The target was the 16S rRNA (guanine(966)-N(2))-methyltransferase RsmD from a Deltaproteobacteria bacterium: MKVRAGRFKGARLKMLSGRKIRPLTSRVKASVFDILPVNLQNQMVLDLFAGTGSFGIEALSRGADFVLFVDQSRKAGELIKANLRKLGCYAQAEVMEKKVSVALNQLSMEGMKFDLVFIDPPFDRELMGRTLEQLSRSRILAQDAVVVARTSAREKTQDRYGLLIRKDLRKYGDSVVSFYVQRFGEEIEEKGE

The starting design was an 87-residue minibinder: MEVSITPTEIEVRPPPDVAIRVYVEGGRLKPEEIGGGIPVKLMRLIHYRVHEANKAAQSMNAREREEFFPRALKEILEFAVDFLESQ

Computed backbone of the complex, before any changes:
Amino acid sequence: MKVRAGRFKGARLKMLSGRKIRPLTSRVKASVFDILPVNLQNQMVLDLFAGTGSFGIEALSRGADFVLFVDQSRKAGELIKANLRKLGCYAQAEVMEKKVSVALNQLSMEGMKFDLVFIDPPFDRELMGRTLEQLSRSRILAQDAVVVARTSAREKTQDRYGLLIRKDLRKYGDSVVSFYVQRFGEEIEEKGE
Amino acid sequence: MEVSITPTEIEVRPPPDVAIRVYVEGGRLKPEEIGGGIPVKLMRLIHYRVHEANKAAQSMNAREREEFFPRALKEILEFAVDFLESQ
Repeated sequence: MKVRAGRFKGARLKMLSGRKIRPLTSRVKASVFDILPVNLQNQMVLDLFAGTGSFGIEALSRGADFVLFVDQSRKAGELIKANLRKLGCYAQAEVMEKKVSVALNQLSMEGMKFDLVFIDPPFDRELMGRTLEQLSRSRILAQDAVVVARTSAREKTQDRYGLLIRKDLRKYGDSVVSFYVQRFGEEIEEKGE
Repeated sequence: MEVSITPTEIEVRPPPDVAIRVYVEGGRLKPEEIGGGIPVKLMRLIHYRVHEANKAAQSMNAREREEFFPRALKEILEFAVDFLESQ
């Protein structure tokens, strides 16, 4: 997997051994980042089910301020850290080796806000729906935050999870990528904290 | 604990040999952890506070940033010291 643009363009990321590799990940990443802003400066980024960290690392390459990587696998966590050190961007990141549901609960209590969230769980599981539902209630989304959710083409996801509204859906072979945005006007609940 | 502050930089040094540094570079605040012993939660929250300050500064000219950044640095320093003293 290569970094496609930004300060790390062309760098090769180490891959997870023995873990199922989802097809078309490189093409999906290219398409996602063609839709996202070219410059991600002033973005706090959350990479859920991070794997090798390719989405979060791409965001760092494009100028994101900080990326929090969440993956319950210790092997994934070690690999993400190795990739970050190789690229010299370890200081702009943290790896949280926890279940996503646990991480979201913890982050919810800390009062942080994220501008861009990647969610790429294993296919054909109910994890995406549960994750989007939990995320919608967590109060960790900044105003106008974008949530990028990848599922298999067979998995159905709702147009709305609480305050998250699907604004775009793209199909890439057996993968579907949905772009959700936090509904305008719900800022009042977040400011009331 | 040792602390320092200038108009463009803060440093917080809890014993033994670790530090948090936040400094101005290229019109933005940059955080740095030295030594690797700072609580992970604190470093995450420092990154977030720096991010919020940089977002606020995005609409500022150089003169406005010269007044704003020292205040932002002081607030981040106070937050970090309070966090460390509460541990």

The site centred on the target's strand residues M44 and F66 and loop residue M112, a nonpolar patch bordered by the acidic D65, E94, E110 and D115. The binder laid its first helix across it and reached the edge with R28, on a strand. All structures and outcomes described here came from computation, and none was measured.

Trial 1 made Y48L on the first helix, where tyrosine had rested against the target's M44, M112 and K113. With leucine in place, the binder appeared in the prediction to outbind the starting design, and it became the incumbent. Leucine kept both methionine contacts, although the K113 contact lapsed, as did one between binder L45 and target M112. A compact aliphatic group probably suited the methionines better than a bulky phenol.

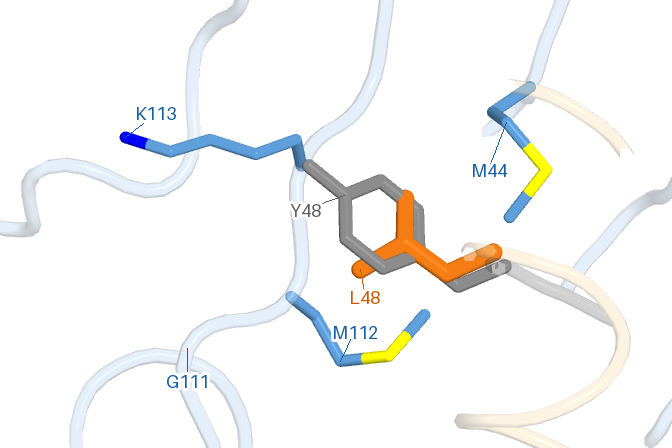
Y48L beside target M44, M112 and K113, with the old side chain gray, the new one orange and target residues blue. Here and below, any dashes link polar atoms that lie close in one sampled model; the description keeps to bonds found in a majority of the models.

Trial 2 combined R44H, L45Y and L48M. Binder R44 had formed salt bridges with target E94 and E110, L45 had grazed E110 and M112, and L48 had met the methionines. The predicted interaction lost much strength against the incumbent. No reliable pose emerged, but histidine, short and mostly neutral, was a plausible liability between the glutamates.

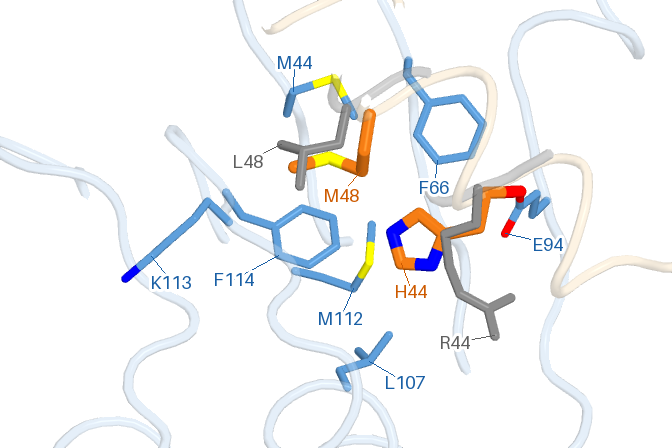
R44H and L48M near target M44, F66, E94 and M112.

Trial 3 introduced H51S, R65K and E85R. Histidine had touched target N42, Q43 and M44 and hydrogen-bonded to D65 and D115; the other two sat on the second helix, without lasting target contacts. This variant likely ranked above the incumbent as a binder, and all three mutations were carried forward. Serine touched M44 and hydrogen-bonded to the N42 backbone. Binder L45, H47 and K55 gained contacts with target M112, M44 and N42 respectively, while Q58 loosened against N42. A smaller residue may have let the helix settle, though H51S was never tested alone.

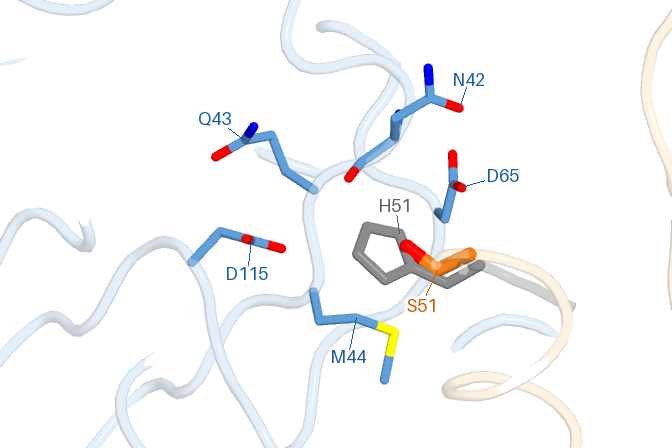
H51S among target N42, Q43, M44, D65 and D115.

Trial 4 tested K41Q, where lysine had leaned on target E110. The modelled binder appeared to match the incumbent, which stayed. Glutamine made the same contact, suggesting that charge was dispensable here.

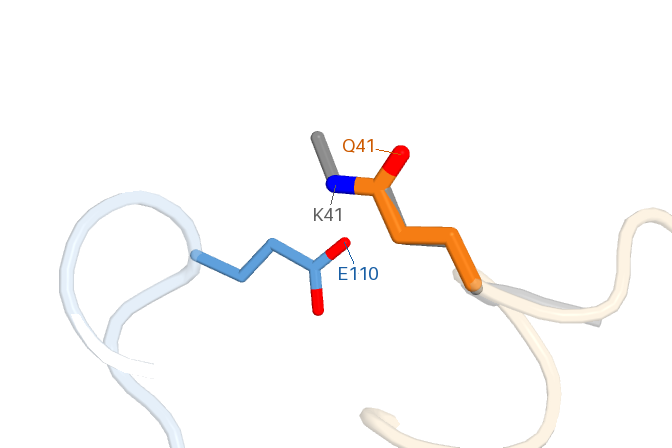
K41Q next to target E110.

Trial 5 made E9R at a strand position with no persistent target contact. The predicted interaction kept the incumbent's strength, and the mutation was not retained. Arginine also stayed clear of the target, which probably explained the indifference to charge reversal.

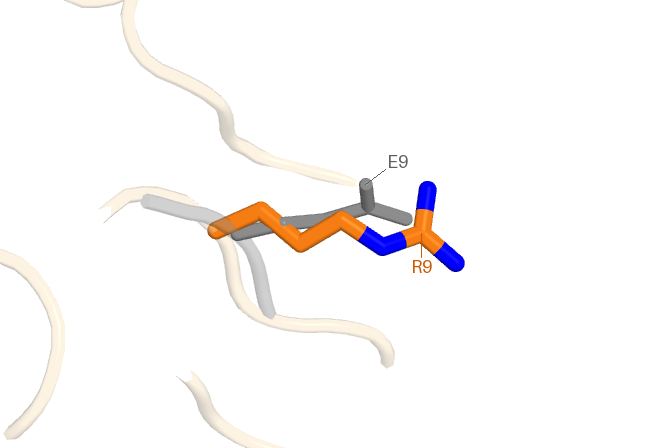
E9R, with no target residue close enough to draw.

Trial 6 brought together R28T, V40S, R44H and Q58T. Binder R28 had touched target Q41, hydrogen-bonded to N42 and paired with D65. V40 had met E94, R44 had bridged the glutamates, and Q58 had brushed N42. The variant likely ranked far below the incumbent as a binder. Its placement was uncertain, but losing both arginines presumably left the acidic border short of partners.

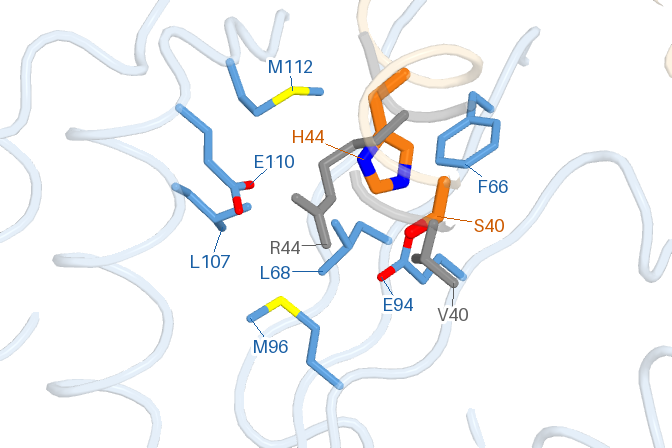
R44H and V40S near target F66, E94, E110 and M112.

Trial 7 placed S59D in a binder loop that made no regular contact through this residue. With aspartate there, predicted binding appeared to match the incumbent's, and serine stayed. The new side chain found no partner either, and small contact shifts at binder H47 and S51 had no evident net effect.

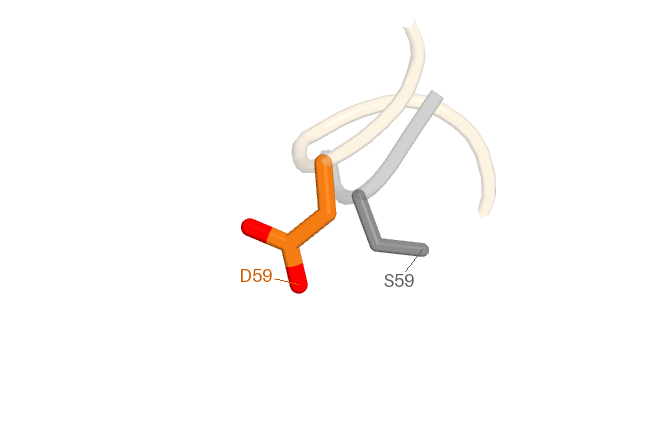
S59D, with no target residue near enough to show.

Trial 8 combined K41Y, R44F, S51W and Q58G. The old residues had met, in order, target E110, the glutamate pair, N42 and M44, and faintly N42. The computed interaction was far weaker than the incumbent's. No dependable pose was found. Phenylalanine could not form salt bridges, tryptophan may have crowded the interface, and glycine may have loosened the helix.

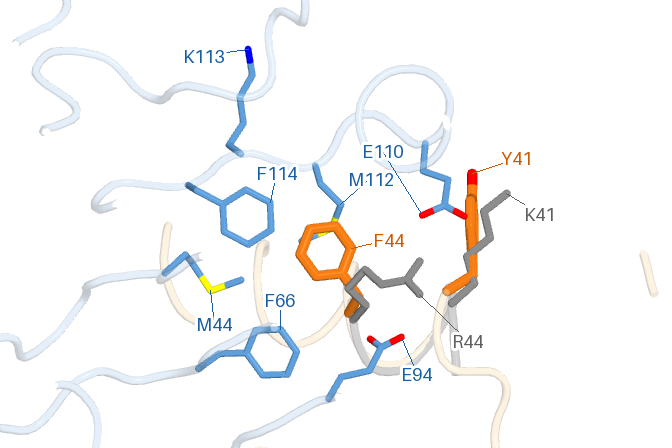
R44F and K41Y laid onto the earlier design's pose, near target F66, E94, E110 and M112.

Trial 9 made R28K, L48P and K55I. Binder R28 had paired with target D65, L48 had lain against M44, M112 and K113, and K55 had touched N42 and paired with D115. The variant likely ranked well below the incumbent as a binder. It could not be placed with confidence. Proline probably disrupted the helix, and isoleucine offered D115 no charge.

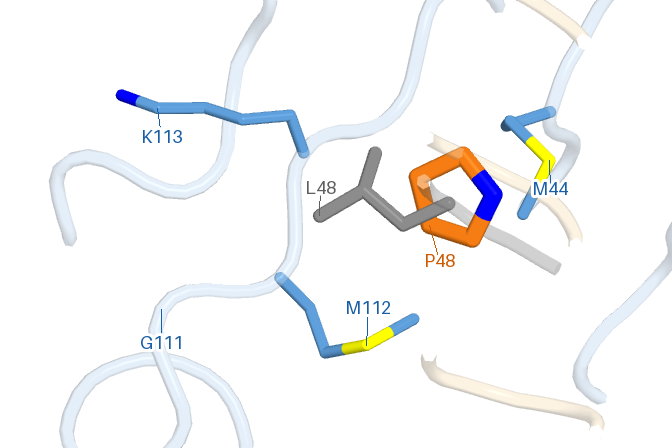
L48P beside target M44, M112 and K113.

Trial 10 introduced P15E, V40A, K41Q and M60F. Binder V40 and K41 had touched target E94 and E110 respectively, while the two loop residues had no sustained contacts. The modelled binder appeared to outbind the incumbent and replaced it, with all four mutations. Alanine only skimmed E94, glutamine kept E110, and the loop positions remained unengaged. Binder R44 gave up target L107 to lie closer along E94, and S51 moved from the N42 backbone to D65. Alanine may have made room for arginine, but the contacts did not single out a cause.

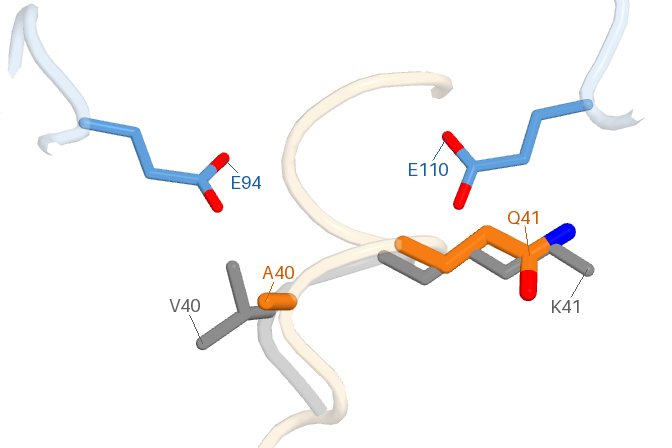
K41Q and V40A beside target E94 and E110.

Trial 11 combined L48V, S51M and K55L. Leucine had touched the target's methionines and K113, serine had hydrogen-bonded to D65, and lysine had paired with D115. The predicted interaction lost a great deal of strength against the incumbent. Valine no longer reached K113, and binder H47 lost M44. The new methionine and leucine both touched N42, but the bonds to D65 and D115 vanished, suggesting that nonpolar contact was a poor substitute beside these aspartates.

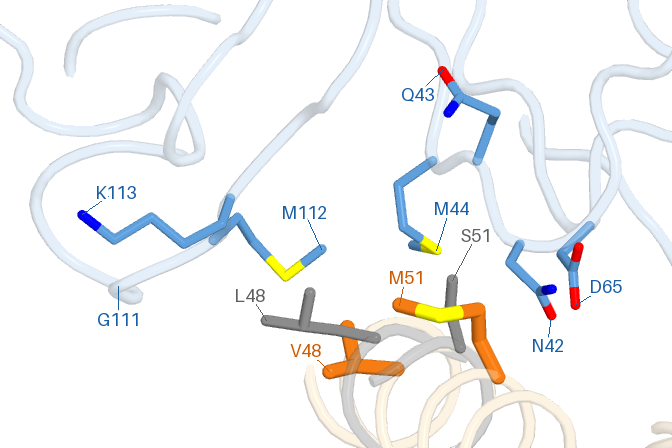
S51M and L48V near target N42, M44, D65 and M112.

Trial 12 made Q41K, R44H and Q58N. Binder Q41 had touched target E110, R44 had bridged E94 and E110, and Q58 had hydrogen-bonded to N42. The variant likely ranked far below the incumbent as a binder. Lysine and asparagine preserved their predecessors' contacts. Histidine touched L68, E94 and M112 and hydrogen-bonded to E110, but both salt bridges disappeared, making it the main suspect.

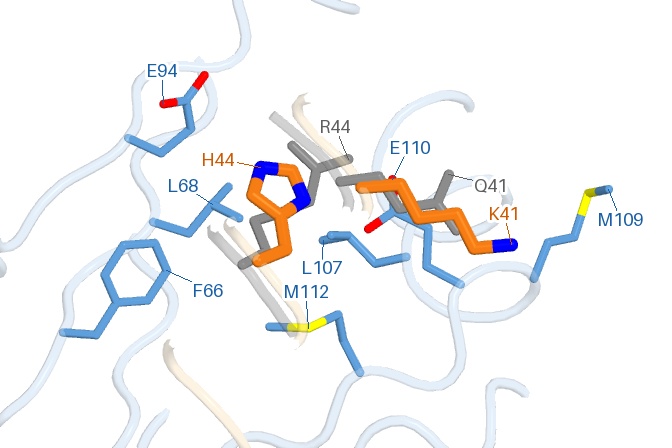
R44H and Q41K near target L68, E94, E110 and M112.

Trial 13 tested Q58R, replacing the glutamine hydrogen-bonded to target N42. With arginine in place, the modelled binder appeared to match the incumbent, which was kept. Arginine scarcely reached N42, so that bond probably contributed little.

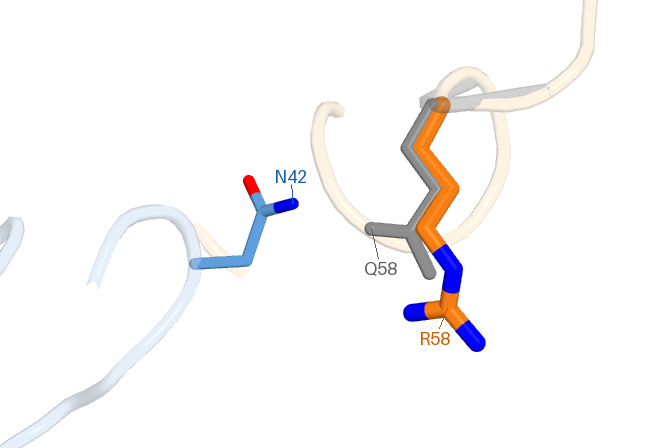
Q58R beside target N42.

Trial 14 combined R44E, L48Q and S51P, whose predecessors had engaged the target's glutamates, methionines and D65 respectively. The computed interaction fell far short of the incumbent's strength. No trustworthy pose resulted, and each mutation had a plausible cost: an acid facing acids, an amide on a nonpolar patch, and proline within a helix.

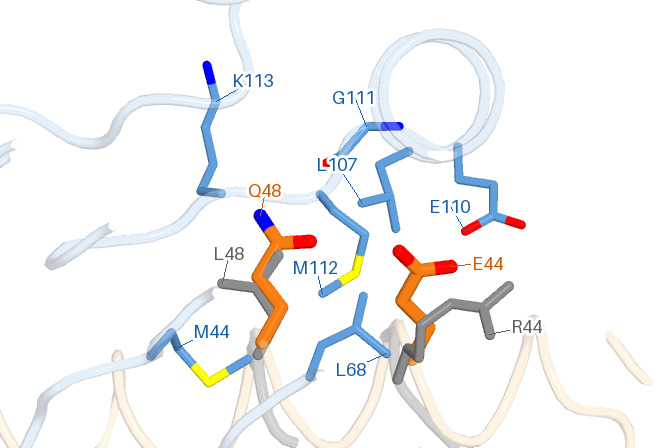
R44E and L48Q laid onto the earlier design's pose, near target M44, E110 and M112.

Trial 15 made R44A alone. Arginine had lain against target F66, E94 and M112 while forming salt bridges with E94 and E110. The variant likely ranked far below the incumbent as a binder. Alanine still touched F66 and M112 but reached neither glutamate, and binder S51 shifted from D65 toward the N42 backbone. This isolated the arginine's importance, most likely as a long, charged link to the glutamates.

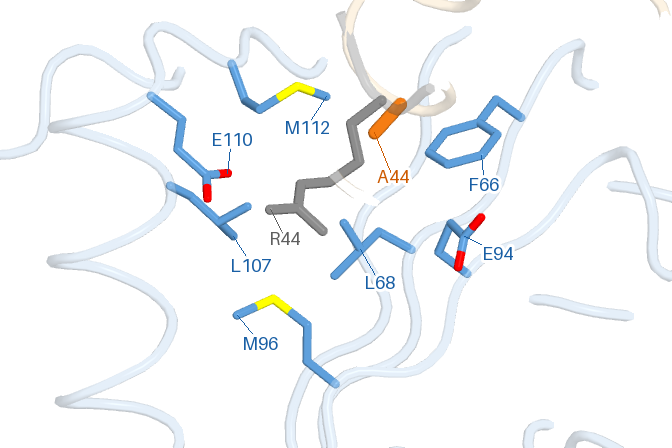
R44A among target F66, E94, E110 and M112.

Trial 16 introduced Q41L, S51E and N54R. Binder Q41 had touched target E110, S51 had met M44 and hydrogen-bonded to D65, and N54 had grazed N42 and D65. In the prediction, the binder appeared to underperform the incumbent badly. Its pose was unresolved, though glutamate at position 51 may have been repelled by D65 and D115.

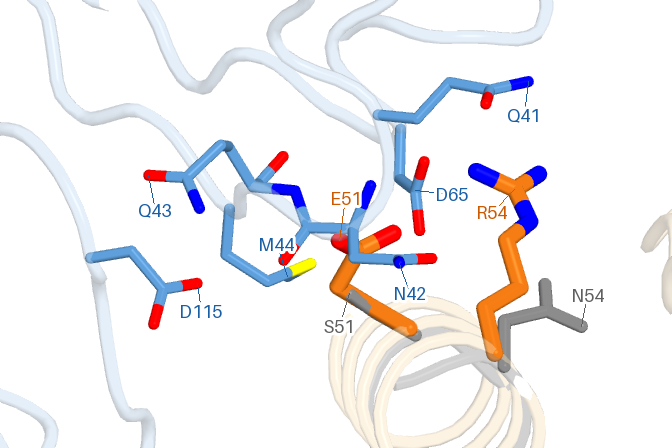
S51E and N54R laid onto the earlier design's pose, near target N42, M44, D65 and D115.

The best design was the incumbent from trial 10, carrying P15E, V40A, K41Q, Y48L, H51S, M60F, R65K and E85R. It had a confidently modelled interface and was predicted to bind far better than the start: MEVSITPTEIEVRPEPDVAIRVYVEGGRLKPEEIGGGIPAQLMRLIHLRVSEANKAAQSFNAREKEEFFPRALKEILEFAVDFLRSQ

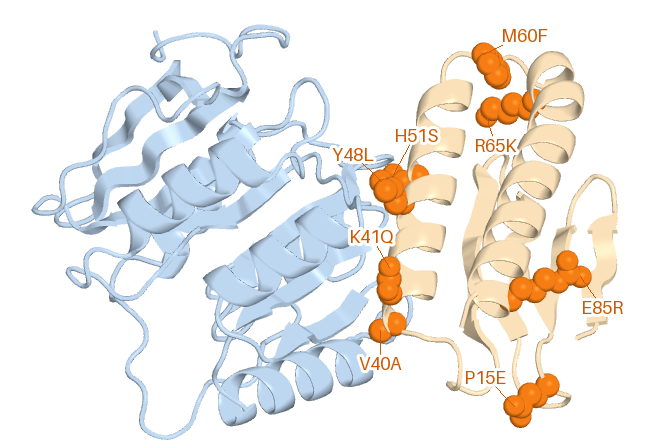
The final complex, with the target pale blue, the binder pale orange and side chains that differ from the start as orange spheres.

Against this target, the predictions favored a helix with a nonpolar centre and positive charges facing the acidic border. The clearest requirement was arginine at binder position 44, reaching target E94 and E110. Leucine at 48 suited target M44 and M112, supported by binder L45 and H47, and a small polar serine at 51 fitted beside target D65. Binder R28 and K55 paired with target D65 and D115, though neither was changed alone. Position 41 accepted lysine or glutamine, and 58 glutamine or arginine. The predictions argued against replacing R44 and, less directly because these changes came in groups, against helical prolines, bulky or acidic residues at 51, and trading polar bonds to the aspartates for nonpolar contact.